# A two-helix minibinder for a Hymenobacter DUF4844 domain-containing protein

Target sequence: MQTTLFQKLESYVTRNNFPLADWDQRGLMPSSEETQQEMQVALVDFLRFLQSCIATLAPGSKPLTLAVQEYLEEWDIIEFDTEEREYLYDLACEILLIVGVNPDDISI

Starting binder sequence: MRALRELEFLSRLFRVAFRYVDRAILEIKEELEKGGDPDYIEELIEQIISYLETMREIVEEMRRVIEEAQ

Predicted starting complex, target first:
């Protein structure tokens, strides 16, 4: 049954992905509330993309890896600063493991 | 039915993989003009093989989508 992967991705849509403790653990001052909301929008866009992919593509498959690579090359996060983009990529890597894509297979 | 949407998605993904194969073939041609580093050419060949396997998997998904729509 594939509904559990969809639900695991959905849990990231609804949770706080940028809690104060995680900024502190990274050695960073938290970005503004407005910027964190923009980061959440970018992350949700990626999550929805993955949810749509797994309806057709098997988890861990080569086509899924290719689709992810193409998405991340065009991921609209250039307006965030370096630390914010690193945070987003770390979350993206965590999420990719859920759908069986090895982040080492992605050229980003 | 969502079959048409799935086939459109799979077709786009196939074209992406095909573009990478086409690019790698062009890069092999250019490398041969420079004297042809065999290690680099072998790396490009391995990339082509991987993308061809991806294309084959995409075709298998297309077949599945068509069969389920019948």
């Amino acid at each position: 049954m594939q509904t559990t992967l969809f639900q695991k991705l959905e849990s990231y849509v609804t949770r706080n992905n940028f809690p104060l403790a995680d900024w502190d653990q990274r050695g960073l001052m938290p970005s503004s509330e407005e910027t964190q909301q923009e980061m959440q929008v970018a992350l949700v866009d990626f999550l929805r993309f993955l949810q749509s992919c797994i309806a057709t593509l098997a988890p861990g498959s080569k086509p899924l890896t290719l689709a992810v690579q193409e998405y991340l090359e065009e991921w609209d996060i250039i307006e965030f600063d370096t630390e914010e983009r690193e945070y987003l990529y770390d979350l993206a890597c965590e999420i990719l493991l859920i759908v069986g894509v090895n982040p080492d297979d992605i050229s980003i | 039915m969502r079959a048409l949407r799935e086939l459109e998605f799979l077709s786009r993904l196939f074209r992406v993989a095909f573009r990478y194969v086409d690019r790698a073939i062009l890069e092999i041609k250019e490398e041969l003009e420079k004297g042809g580093d065999p290690d680099y050419i072998e790396e490009l060949i391995e990339q082509i093989i991987s993308y061809l396997e991806t294309m084959r998997e995409i075709v298998e998904e297309m077949r599945r989508v068509i069969e389920e729509a019948q």

The site is a mostly helical patch on the target, a DUF4844 domain-containing protein from Hymenobacter. Target T56, L57, P63, L66 and A67 form a largely nonpolar surface, bordered by basic K62 and acidic E70 and E73.

The binder has 70 residues. Its first helix lays F9, L10, L13 and V16 across this surface, while E6 hydrogen-bonds to target T56 and R19 and Y20 reach the acidic edge. On its second helix, E53, T54, E57 and I58 gather around target K62 and P63.

All structures and effects here come from computational prediction of the interface, not from measurement. Each round mutates the reference, meaning the best design so far.

## The nonpolar surface and its borders

Round 1 makes F9L + A17V, and computed binding goes down. In the reference, binder F9 rests against target T56 and L57, while binder A17 only grazes target L66. Leucine offers less surface than the aromatic ring, and valine is bulkier and less suited to a helix than alanine. Either could matter, but the variant has no reliable pose to show which.

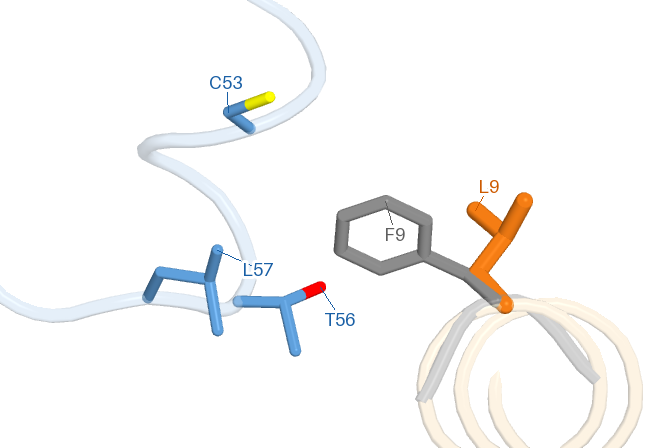
F9L is overlaid on the earlier pose near target C53, T56 and L57, with the old side chain gray, the new one orange and target residues blue. In every panel, a dashed line is a polar contact in that particular model; only those that persist from model to model count as bonds in the text.

Round 2, E6R + E57Q, also comes out behind in the prediction. Binder E6 hydrogen-bonds to target T56, and binder E57 lies against target K62 and P63. The new contacts are uncertain, though removing a negative charge beside the target's lysine is one plausible cost.

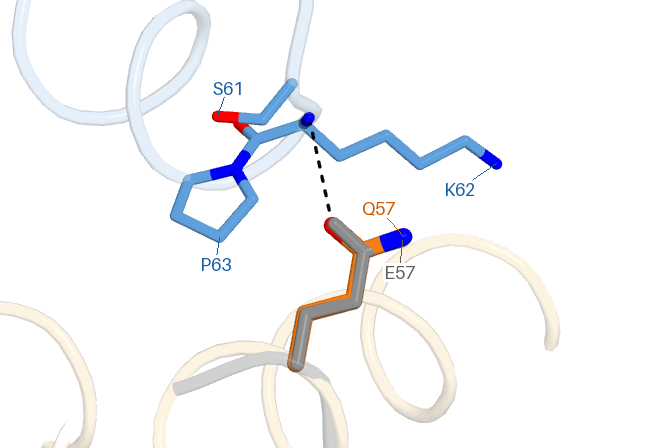
E57Q is shown with target S61, K62 and P63.

In round 3, M1P + R12H is predicted to strengthen binding. Binder position 1 makes no lasting target contact either way. Nor does R12, but H12 settles against target E70 and hydrogen-bonds to it. Meanwhile binder R19 and Y20 give up their polar bonds to that glutamate, and binder L13 leaves target P63. The histidine looks the likelier contributor, although it is not tested alone. Both mutations enter the reference.

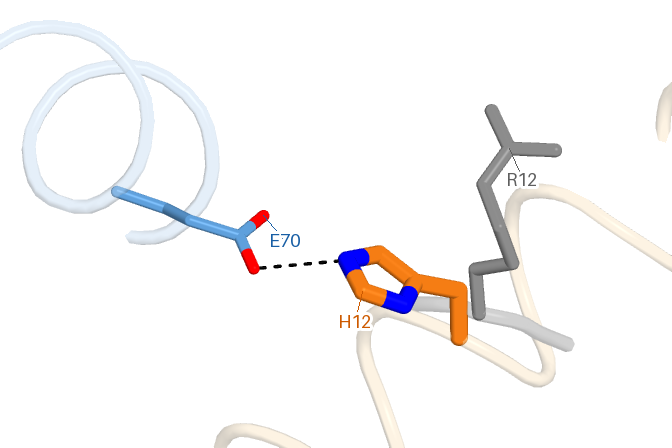
R12H is shown beside target E70.

## The central patch and the K62 flank

Round 4 introduces L13M + E57Y, and computed binding falls sharply. Binder L13 sits on target L66 and A67, while binder E57 touches target K62 and P63 and hydrogen-bonds to the lysine's backbone. The variant cannot be placed with confidence. Flexible methionine may fit the patch less snugly than leucine, and tyrosine puts a bulky neutral ring where an acid was.

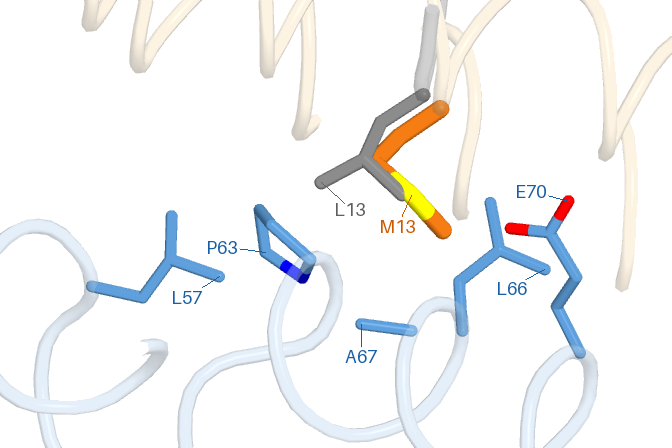
L13M is shown among target L57, P63, L66, A67 and E70.

With F9S + L13A, round 5 yields a far poorer predicted binder. In the reference, binder F9 covers target L57 and binder L13 covers target L66 and A67. No dependable pose emerges once both are shortened, probably because serine and alanine bury much less of this hydrophobic surface.

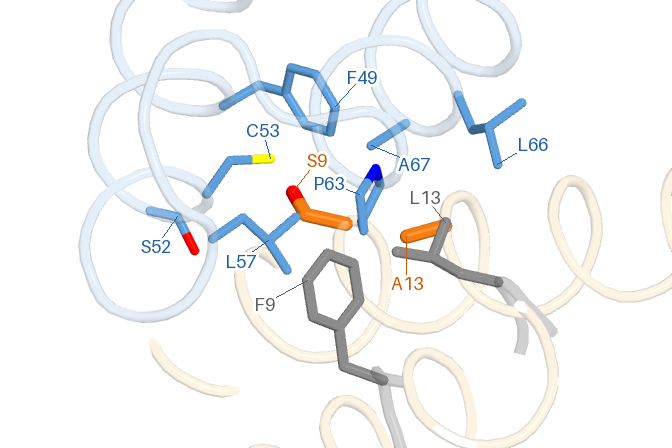
F9S and L13A are shown with target residues including C53, L57, P63, L66 and A67.

Round 6, E6H + T54L, is predicted to weaken binding greatly. It replaces the binder's hydrogen-bond partner for target T56, along with a small threonine tucked against target K62 and P63. Leucine may need more room than that spot offers, but the modelled complex is too uncertain to confirm crowding.

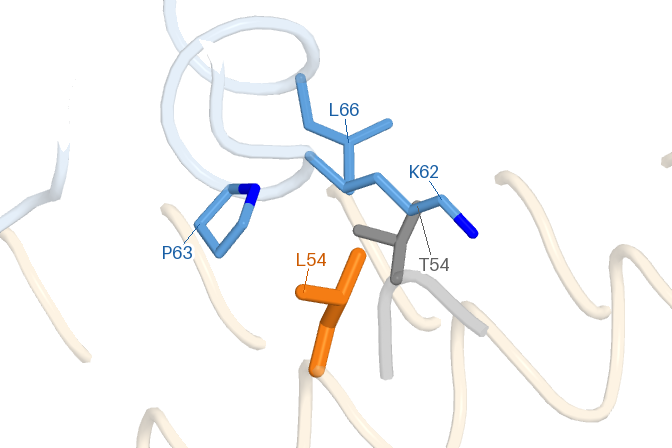
T54L is shown with target K62, P63 and L66.

Round 7 combines F9Y + T54F + E57I and lands far behind in the prediction. The binder ring that touches target L57 acquires a polar hydroxyl. Facing target K62 and P63, binder position 54 grows much larger and position 57 loses its charge. With three mutations and no trustworthy pose, the loss cannot be assigned to any one.

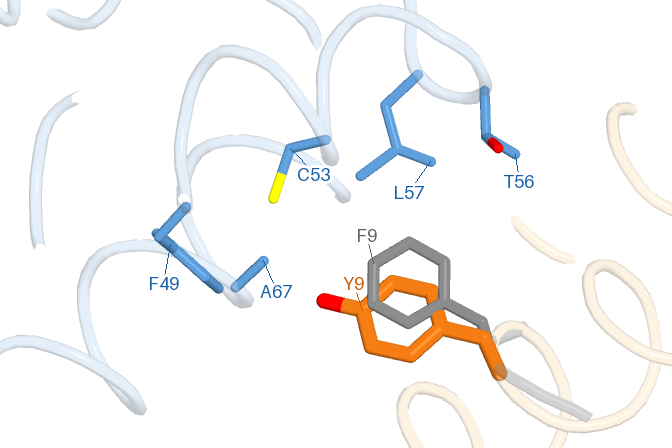
F9Y is overlaid on the earlier pose near target F49, C53, T56, L57 and A67.

In round 8, L13P + R19Y sends computed binding steeply down. Binder R19 has no stable target contact in this reference, whereas binder L13 lies on target L66 and A67. Proline lacks the backbone NH needed for helical hydrogen bonding, so a distorted first helix is a reasonable suspicion, though the variant's placement is unresolved.

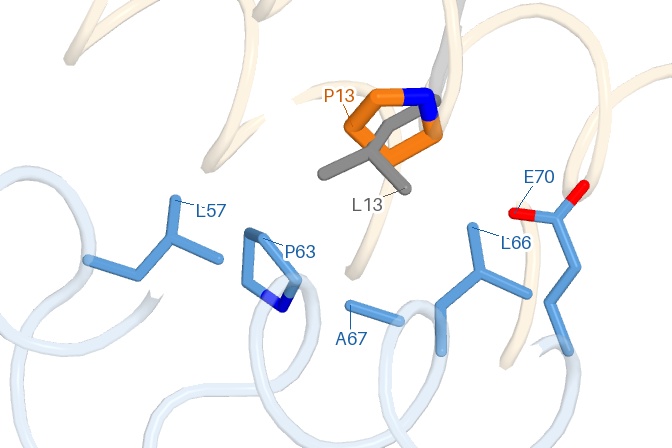
L13P is overlaid on the earlier pose among target L57, P63, L66, A67 and E70.

Round 9 makes R19M + R64H, giving a poorer predicted binder. Binder R19 is not steadily engaged, binder R64 only brushes target T56, and the variant has no reliable pose. The contacts do not explain this result.

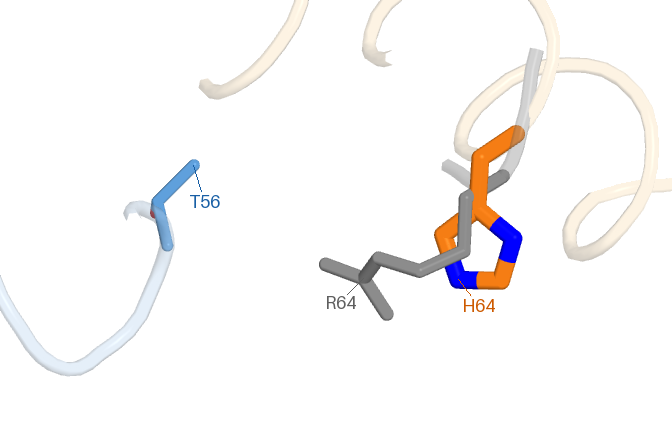
R64H is shown near target T56.

Round 10, R19Y + T54Y, brings a large drop in computed binding. Of the two binder residues, only T54 holds steady contacts in the reference, with target K62 and P63. The new pose is again uncertain. Leucine, phenylalanine and tyrosine at binder position 54 all accompany large losses, which suggests limited space, although each comes with other mutations.

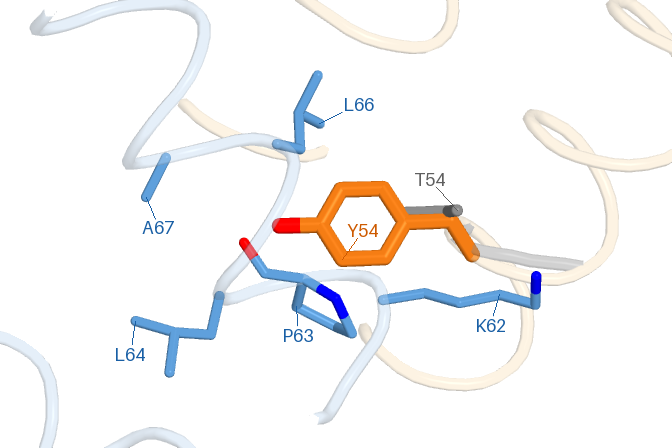
T54Y is overlaid on the earlier pose near target K62, P63, L64, L66 and A67.

## The rim from T56 to P63

Round 11 makes E6Q + S50N, and computed binding goes up. Binder Q6 keeps the hydrogen bond to target T56 and also lies against that residue. Where binder S50 hardly reaches target K62, the longer N50 hydrogen-bonds to it. Neutral amides seem to suit these polar edges, as they can both donate and accept hydrogen bonds without burying a charge. The pair is carried forward.

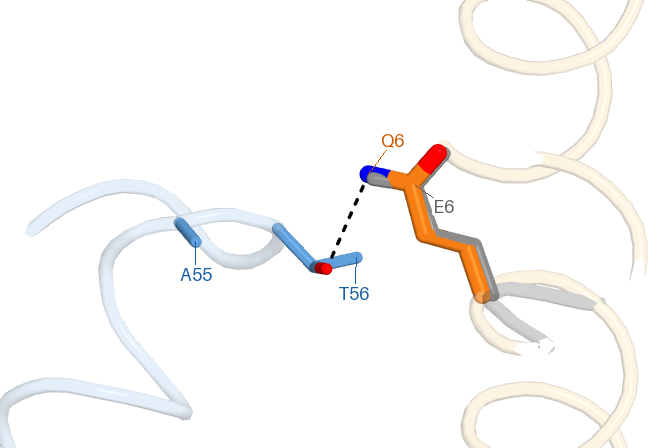
E6Q is shown with target A55 and T56.

In round 12, H12S + L13V + E61Q comes out behind in the prediction. Binder S12 loses the histidine's hold on target E70. Binder L13 rests on target L57 and A67 in this reference, but the shorter V13 only skims the nonpolar patch. Binder Q61 gains a hydrogen bond to the backbone of target T56, and binder R19 regains its salt bridge with target E70, apparently without making up for the two shortened side chains.

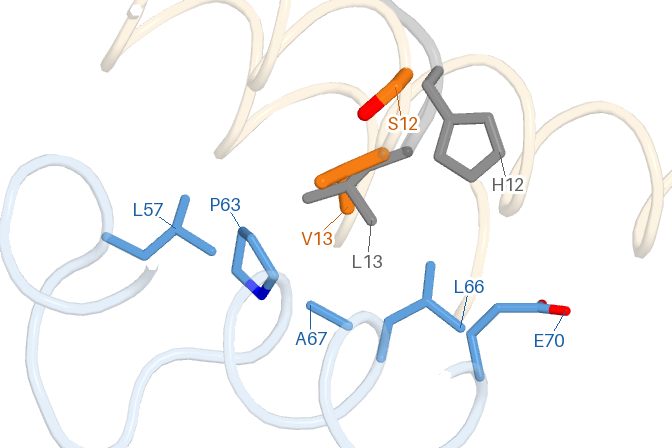
H12S and L13V are shown with target L57, P63, L66, A67 and E70.

Round 13, Q47K + E61L, produces a far better predicted binder. Binder position 47 has no persistent target contact before or after. At binder position 61, a glutamate lying against target T56 gives way to a leucine against target P63, a natural partner for the nonpolar proline ring. Farther along, binder R19 forms a salt bridge with target E70, and binder Y20 gains packing against target Q69 and E73. The contacts point to the leucine, though an effect of the lysine's charge cannot be excluded. This variant becomes the reference.

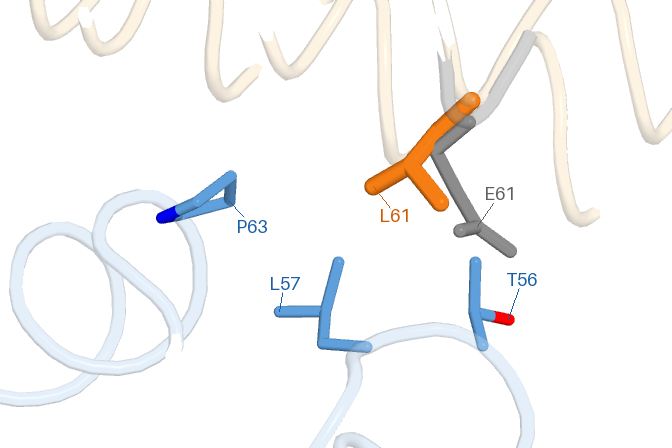
E61L is shown with target T56, L57 and P63.

## Along the first helix

Round 14 introduces V16A + E53D and is predicted to weaken binding. Both shorter binder residues keep their partners: A16 touches target L66 and E70, and D53 touches target K62. Elsewhere, binder H12 lets go of target E70 and binder F9 leaves target T56, while binder L13, Y20 and Y51 gain contacts with target L66, E70 and Q69, respectively. The smaller side chains may let the helices settle into a less favorable position.

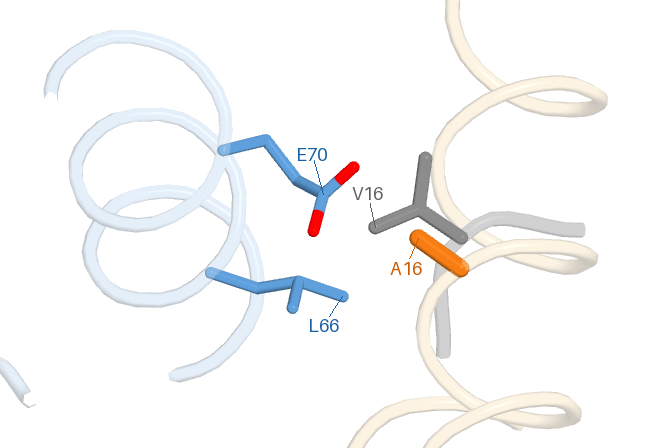
V16A is shown beside target L66 and E70.

With F9W + R19L in round 15, computed binding drops a long way. Binder W9 touches the same target residues as F9, namely C53, T56 and L57, but L19 cannot keep the arginine's salt bridge with target E70. Binder L10, V16 and Y20 also lose packing against target T56, E70 and Q69, respectively. The missing charge pair, a larger ring displacing the helix, or both could account for this.

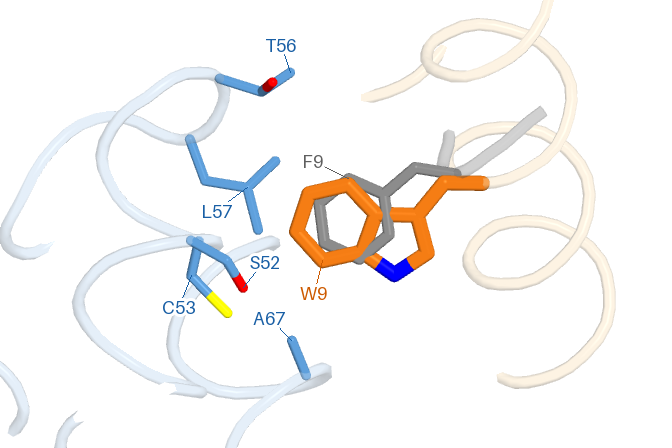
F9W is shown among target S52, C53, T56, L57 and A67.

Round 16, R2S + Q6R + Y51D, leaves predicted binding about level. Binder position 6 moves its hydrogen bond from target T56 to the backbone of target A55. Binder S2 loses a glancing contact with that alanine, and D51 loses the tyrosine's packing against target L66. Binder P1 and L13 pick up target A55 and L66, respectively, while target E73 loses its packing with binder Y20 and its salt bridge with binder R23. Gains and losses appear to cancel, and the reference is unchanged.

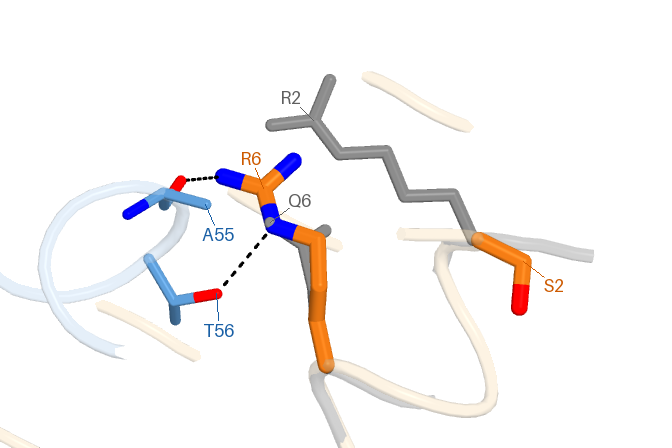
R2S and Q6R are shown with target A55 and T56.

## The acidic edge and positions beyond it

Round 17 makes Y20F + L61E and falls far behind in the prediction. Binder Y20 lies on target L66, Q69 and E73 and hydrogen-bonds to the last, whereas F20 keeps only L66. Binder position 61, a glutamate again, shifts from target P63 back to T56. Although binder E57 gains a hydrogen bond to the backbone of target K62, the salt bridges from binder R19 and R23 to target E70 and E73 both disappear. Losing either the hydroxyl or the leucine could be responsible.

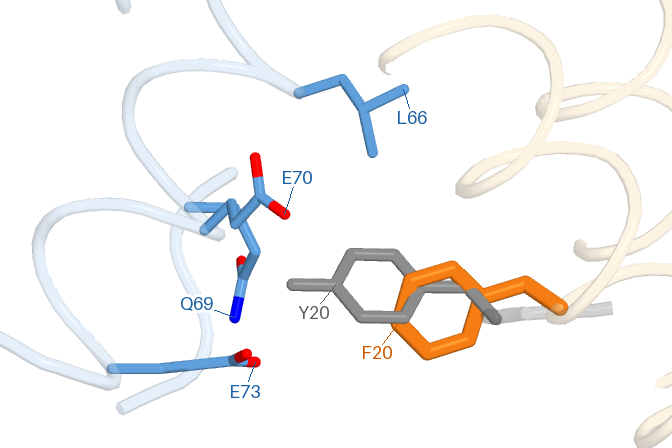
Y20F is shown with target L66, Q69, E70 and E73.

Round 18 makes Y20F + L26Q + I45E and comes out ahead in the prediction. Binder F20 again lacks the hydrogen bond, but here its ring lies against target L66, Q69, E70 and E73. Binder positions 26 and 45 become polar and have no steady target contact in either form. The hydroxyl therefore seems dispensable, which makes L61E the likelier source of the previous round's loss, without proving that phenylalanine itself helps. All three mutations are kept.

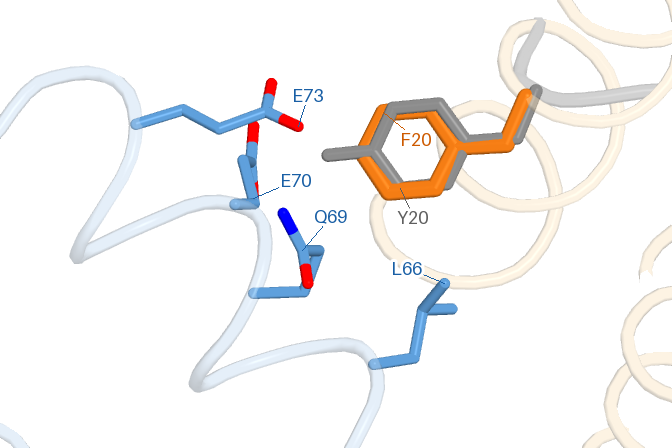
Y20F is shown beside target L66, Q69, E70 and E73.

In round 19, F18V + V21I + D22E raises computed binding. None of these binder positions engages the target steadily before or after, and the one contact change is that binder A17 no longer rests on target L66. The contacts offer no explanation, though an effect on the binder's own helices is possible. The variant becomes the reference.

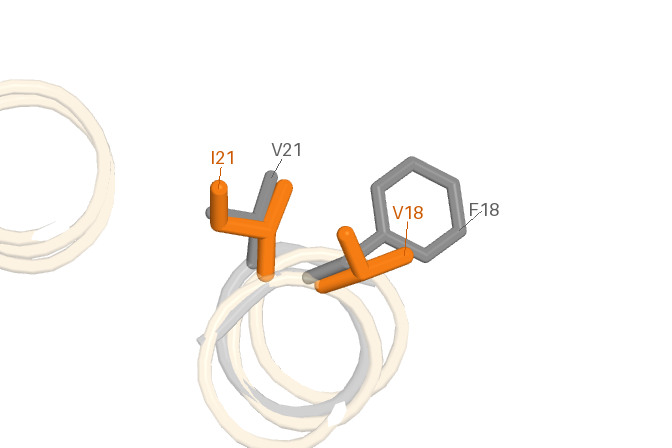
F18V and V21I are shown, with no target residue close enough to draw.

## The whole interface

The round 19 design is the best overall, with a confidently modelled interface and far better predicted binding than the start. It carries M1P + E6Q + R12H + F18V + Y20F + V21I + D22E + L26Q + I45E + Q47K + S50N + E61L.

Final binder sequence: PRALRQLEFLSHLFRVAVRFIERAIQEIKEELEKGGDPDYIEELEEKIINYLETMREIVELMRRVIEEAQ

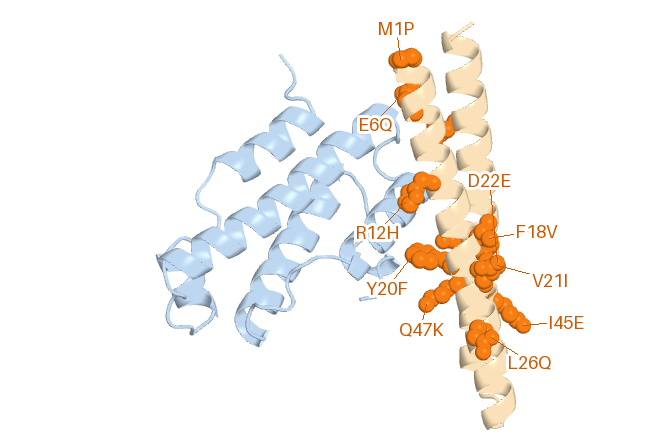
The final complex is shown with the target pale blue, the binder pale orange and side chains that differ from the start as orange spheres.

Every round changes several residues, so preferences at single positions remain inferences. The predictions favor a hydrophobic stripe on the binder's first helix: F9 on target C53, T56 and L57, L10 on target T56, L13 on target L57 and A67, and V16 on target L66 and E70. An aromatic ring at binder position 20 extends the stripe toward target Q69 and E73 and does not appear to need a hydroxyl.

Around that stripe, they favor complementary polar groups. Binder H12 and R19 meet target E70, binder R23 pairs with target E73, and binder Q6 hydrogen-bonds to target T56. On the second helix, the amide of N50 and the acid of E53 engage target K62, while Y51, a compact T54, E57 and I58 cover the target's K62, P63 and L66. Leucine is favored over glutamate at binder position 61, although it is not among the final model's steady contacts.

The predictions argue against shrinking binder positions 9, 13 or 16, putting proline within the first helix, enlarging F9 or T54, and giving up the charge of binder R19 or E57.